# A helical minibinder against a Clostridium helix-turn-helix domain protein

Target sequence: MLSEKLKQIRKEMHLTQQEFADKLGISRGYYCDMERGRNKGTNVKVISKLSDVTGKPMEYFVDKDTELKQYDVLDSALDMLIDKGYVEDDGEINDNMAKNIIMEILKKELCLKIKSRE

Starting binder: NNHHRQKQLEKKLVRLKVRPLRLQLKALRALKAASKSDSDPTVISALETAVAALDKQIEVAEEIQEVKAEMQ

Folding the sequences together gives this model.
Amino acid sequence: MLSEKLKQIRKEMHLTQQEFADKLGISRGYYCDMERGRNKGTNVKVISKLSDVTGKPMEYFVDKDTELKQYDVLDSALDMLIDKGYVEDDGEINDNMAKNIIMEILKKELCLKIKSRE
Amino acid sequence: NNHHRQKQLEKKLVRLKVRPLRLQLKALRALKAASKSDSDPTVISALETAVAALDKQIEVAEEIQEVKAEMQ
Repeated sequence: MLSEKLKQIRKEMHLTQQEFADKLGISRGYYCDMERGRNKGTNVKVISKLSDVTGKPMEYFVDKDTELKQYDVLDSALDMLIDKGYVEDDGEINDNMAKNIIMEILKKELCLKIKSRE
Repeated sequence: NNHHRQKQLEKKLVRLKVRPLRLQLKALRALKAASKSDSDPTVISALETAVAALDKQIEVAEEIQEVKAEMQ
């Protein structure tokens, strides 16, 4: 279903696979796998970019068989803390509130990871 | 096997899959914006937005399992 919708929209926009992949910010090979139905899952960033580029709502790109990969929110939060100077060279987080919230995020990511294996 | 019941469950499954995506996206955007901001309050606010997104995902993950069980 996603693969068929991608091909239809690409043809309507008069784009090659390379051009559509460029607009989505992904490799041509990754896009080609999506259009052929070879990818088992997608994530919120890809769906968001599809929505932005095509003008279709995010619901358009999801069906009963769509596997949504969990996006690593923890990794993004750690990057932000590093960028903001909250992490010392030895890896210590230098703010107690940020430490506590990061631990909370880790616990919730672990909970989701456990549920995904059931 | 009721085809109408199965279609209703499929539509519910799609809504459940989409429901947390907007909050996840909000969290990712807040984290990226905080990286570029000079204001410290945006750091904690972005982290709290990430917590809220994960809480919704956990809640929905349980509902998705229930719907999948009914579809079998």

The site on this Clostridium protein ran from a patch around V44 and M58, past the D63–K69 loop, to a helical face bearing M80, I101 and K115. The binder's first helix lay along the patch and loop and reached M80, while its second followed the helical face. Every structure and binding effect described here was computed, not measured.

Each step altered the current lead, the best design so far, and was judged against it. Substitutions, always in the binder, were carried forward only where stated.

## The first helix at target V44

L21->I changed a leucine resting on target V44 and L68. The result was likely a better binder than the starting design and became the current lead. I21 kept V44 and exchanged L68 for M58, although the salt bridge from binder R22 to target E59 disappeared. Branching nearer the backbone may have suited this nonpolar patch.

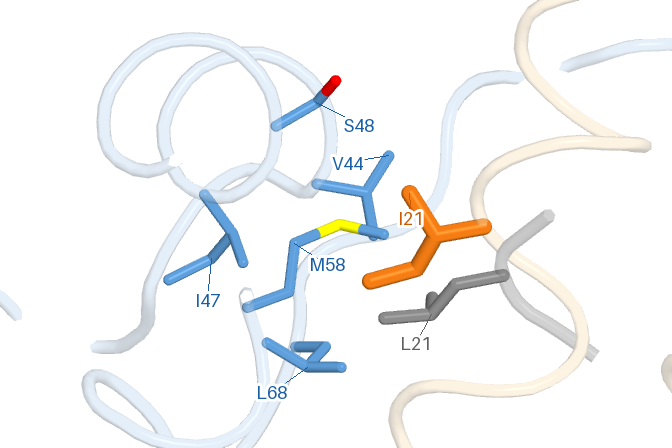
L21->I near target V44, M58 and L68, with the old side chain gray, the new one orange and target residues blue. Dashes in these pictures mark polar contacts in a single prediction; the description keeps to bonds found in a majority of the models.

## The second helix and the exposed surface

V43->I enlarged a side chain lying against target M80, K84 and Y86. The variant was expected to bind as well as the current lead. Isoleucine met the same residues, so its extra carbon apparently added little.

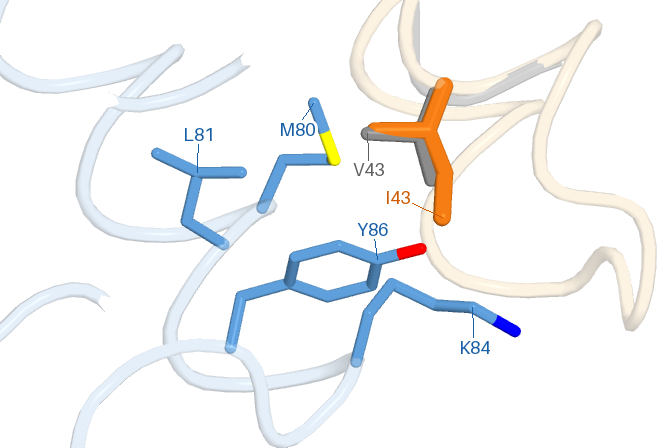
V43->I beside target M80, K84 and Y86.

Q65->N shortened an amide hydrogen-bonded to target E118. Carrying it, the binder was probably no different in strength. N65 kept that bond and added one to the backbone of target K115, without evident benefit.

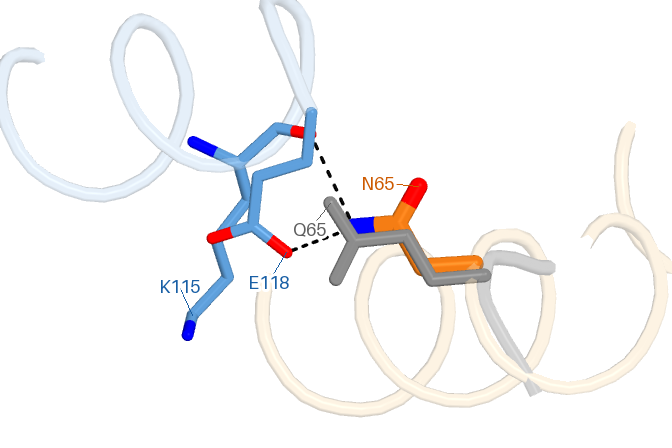
Q65->N with target K115 and E118.

E62->D shortened the acid paired with target K115. The modelled interaction with the target was preserved. So was the salt bridge, suggesting that the flexible lysine could accommodate either length.

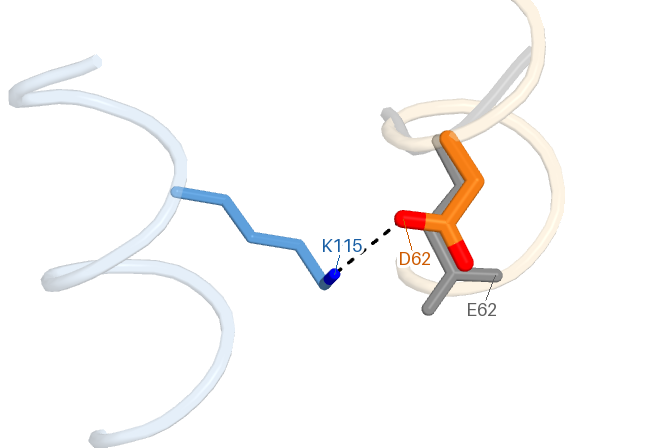
E62->D opposite target K115.

K26->R replaced a lysine with no lasting target contact. The predicted verdict on binding was no change. Arginine kept the charge and likewise found no steady partner.

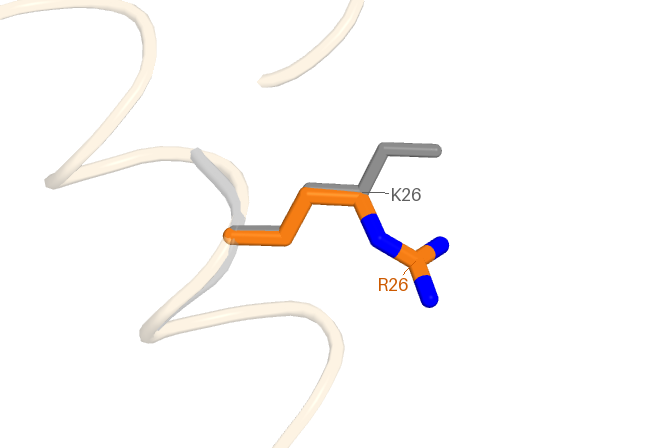
K26->R, with no target residue close enough to draw.

## The target loop and the M80 face

L13->D/R15->H/D38->Q changed a leucine lying on target K64 and residues that grazed target E59 and K84, respectively. This was likely a poorer binder than the current lead. H15 hydrogen-bonded to E59, but D13 hardly reached K64, and Q38 stayed peripheral. Lost packing on the lysine's hydrocarbon stem may have contributed, though no substitution was tested alone.

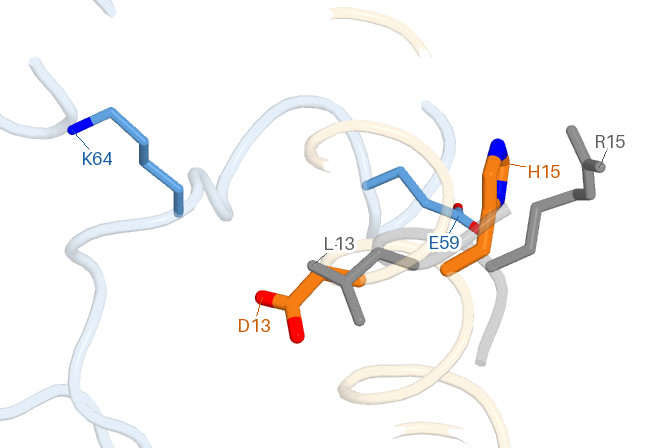
L13->D/R15->H near target K64 and E59.

L31->M altered a contact with target S76 and A77. The variant was expected to bind as tightly as the current lead. Methionine retained both and also reached M80, apparently an even trade between nonpolar side chains.

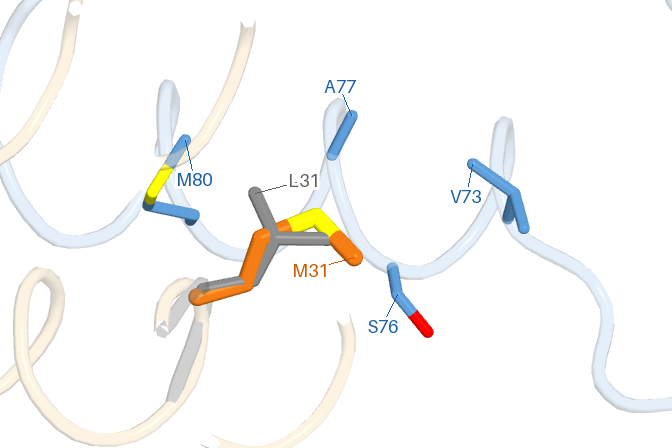
L31->M against target S76, A77 and M80.

K17->L/L47->M/L54->V touched both helices. K17 had rested on target V62 and hydrogen-bonded to the backbone of D63, K64 and T66. L47 had met target M80, A98 and I101, and L54 had met V73, I105, K108 and E109. Carrying these, the binder was probably far weaker. L17 kept only V62, M47 traded A98 for L81, I102 and I105, and V54 traded I105 for L112. Reshaping two nonpolar contacts may have spoiled the fit, but that cannot be separated from the change at 17.

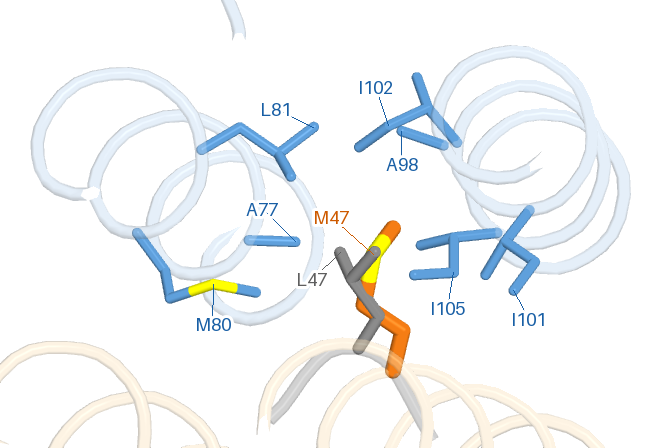
L47->M among target M80, L81, A98, I101, I102 and I105.

L25->M/L31->H/S35->N replaced residues touching target K45 and Y71, S76 and A77, and D83, respectively. The computed interaction was maintained. M25 lay against K45 and S48, H31 hydrogen-bonded to S76 and touched M80, and N35 only brushed the surface. Histidine may have been tolerated because the serine offered a polar partner.

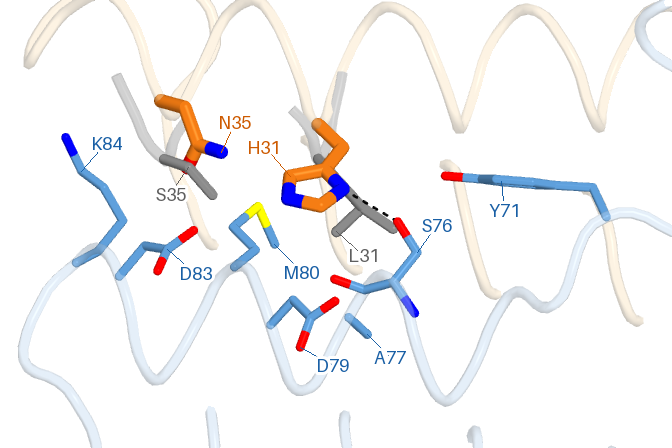
L31->H/S35->N near target S76, M80 and D83.

E10->M/D55->N/A61->M changed a contact with target K64, a salt bridge to K108 and a glancing approach to K115. Predicted binding worsened. M10 had no steady partner, N55 held K108 by a hydrogen bond instead, and M61 gained little. Removing two acids beside target lysines plausibly cost electrostatic attraction, though neither was tested separately.

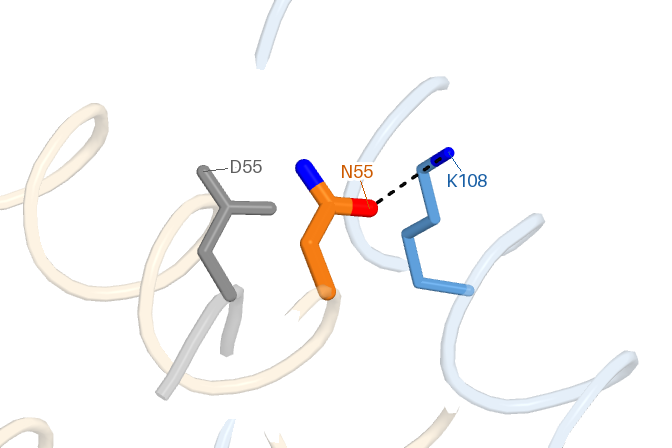
D55->N facing target K108.

K17->W removed the lysine that touched target V62 and bonded to the loop backbone. The variant was likely on par with the current lead. Tryptophan lay against D63 and K64 without those hydrogen bonds. They were therefore apparently dispensable, at least with a broad ring supplying packing instead.

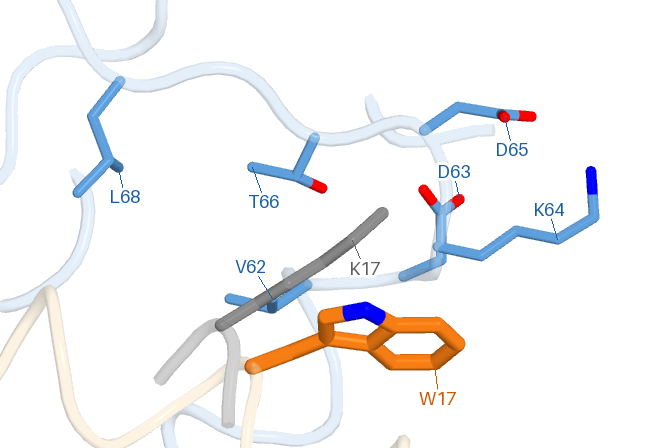
K17->W along the target segment from V62 to T66.

K17->R/Q24->S/A34->L changed that lysine, a glutamine hydrogen-bonded to target Q70 and an alanine against target M80. The variant was expected to bind far less tightly than the current lead. R17 kept the backbone bonds, S24 touched V44 in place of Q70, and L34 stayed on M80 while its backbone bonded to K84. These contacts do not explain so large a loss.

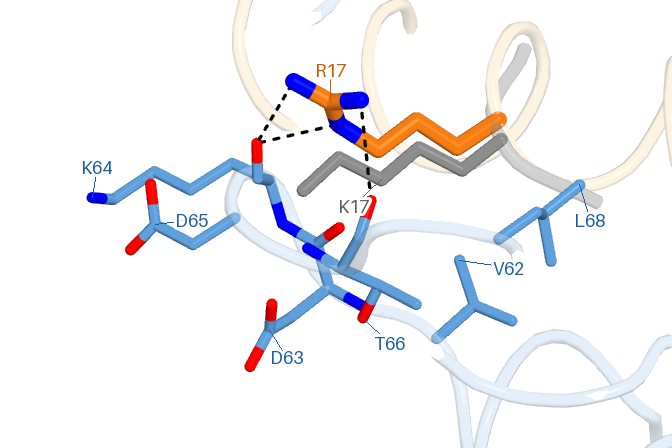
K17->R beside target D63, K64 and T66.

K17->I/Q24->W/S35->I replaced the same lysine and glutamine, plus the serine against target D83. Carrying them, the binder was probably much weaker. It could not be placed reliably on the target, so its contacts are unknown. Three polar side chains had become bulky or branched hydrophobic ones, and none could be singled out.

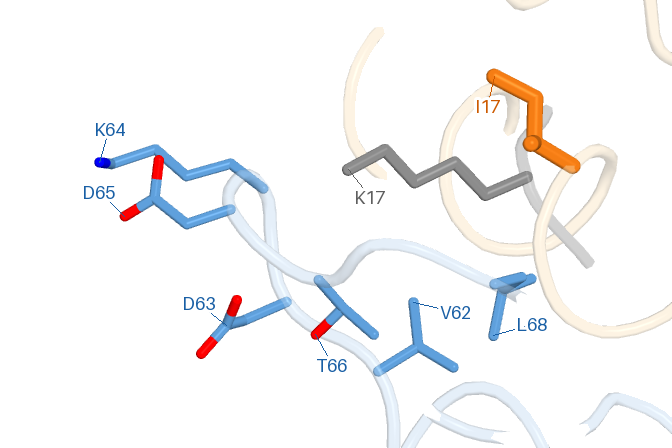
K17->I near target V62 to T66, with the variant laid onto the earlier design's pose.

## The second helix from target I101 to E118

E48->R/E62->D/Q65->N changed a glutamate that skimmed target I101, along with the partners of target K115 and E118. The modelled interaction was strengthened, and this variant became the current lead with all three substitutions. R48 rested on I101, D62 both packed and paired with K115, and N65 bonded to E118 and the K115 backbone. Elsewhere, binder K17 gained a salt bridge to target E67. The two shortenings had each been neutral alone, so the gain may have come from arginine's long stem or from the combination.

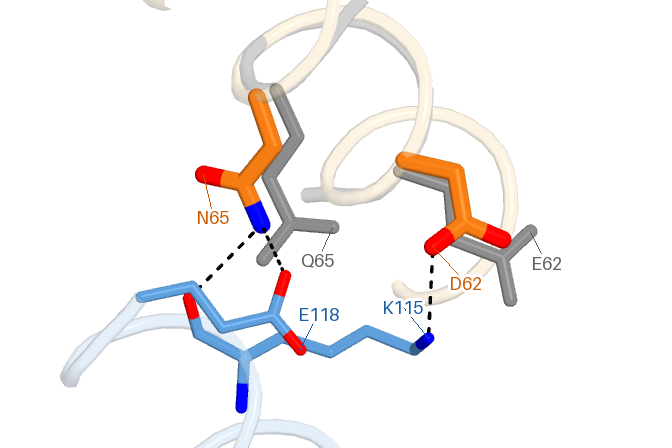
E62->D/Q65->N with target K115 and E118.

## The first helix at target S48 and M58

L25->R replaced a leucine now seated against target V44, S48 and M58. Predicted binding worsened sharply. R25 merely grazed T66, and the binder shifted, with its E10, K11 and V14 meeting target M58. The largely nonpolar patch probably could not accommodate a long, charged side chain.

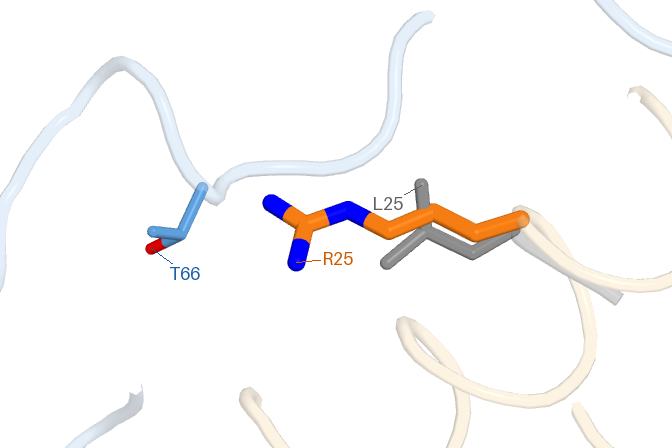
L25->R near target T66, with the old binder laid onto the new pose.

L25->V put a smaller residue against the same V44, S48 and M58. It was likely a poorer binder than the current lead. Valine kept S48 and M58 but lost V44, suggesting that reach mattered as well as nonpolar character.

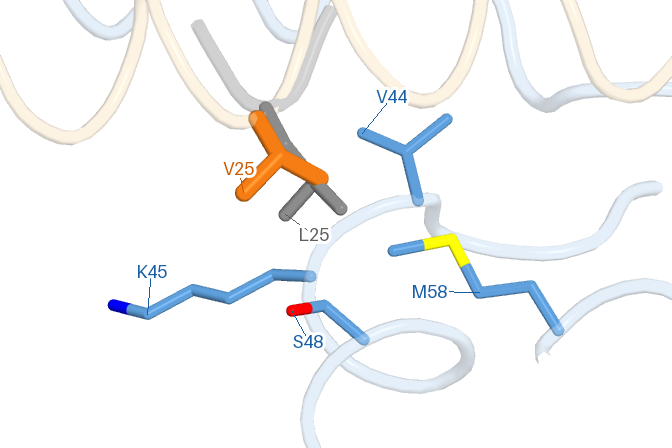
L25->V beside target V44, S48 and M58.

P20->N/L25->Q/Q57->M changed that leucine, a proline just reaching target L68 and a glutamine on target L112. The variant was expected to bind less tightly. N20 had no stable contact, M57 added Y71, and Q25 hydrogen-bonded to S48 but gave up V44 and M58. Lost nonpolar packing at 25 would fit the preceding steps, although the other substitutions may have contributed.

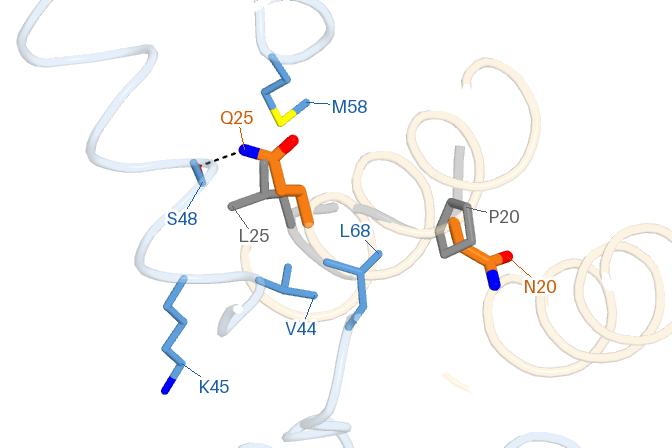
P20->N/L25->Q near target V44, S48, M58 and L68.

## What the target asks of a binder

The best design carried L21->I/E48->R/E62->D/Q65->N. It was predicted to bind far better than the starting design, with a confidently modelled interface.

Its sequence: NNHHRQKQLEKKLVRLKVRPIRLQLKALRALKAASKSDSDPTVISALRTAVAALDKQIEVADEINEVKAEMQ

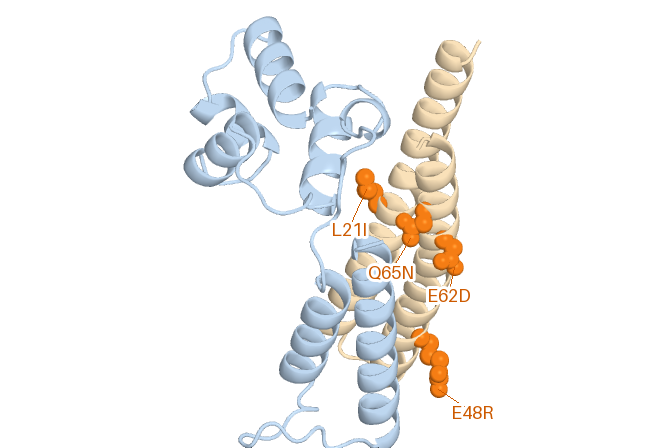
The whole final complex, with the target pale blue, the binder pale orange and side chains that differ from the start as orange spheres.

The predictions favor nonpolar side chains against the target's V44 patch: isoleucine at binder position 21 and leucine at 25, where methionine was also tolerated in one combination. Binder V43, I44, L47, V51, L54 and I58 formed a hydrophobic stripe along the target's helical face, though most were never varied alone. Around these contacts, the favored design placed acids at 10, 55 and 62 beside target lysines, R48 over target I101 and N65 by target E118. Binder position 17 accepted lysine or tryptophan, and positions 26, 31 and 43 allowed conservative changes.

The clearest thing to avoid was arginine or the shorter valine at 25. Combinations that removed the acids at 10 and 55, replaced L13, or reshaped L47 and L54 were also disfavored, as were both that changed K17 and Q24 together. An added hydrogen bond did not by itself ensure better predicted binding.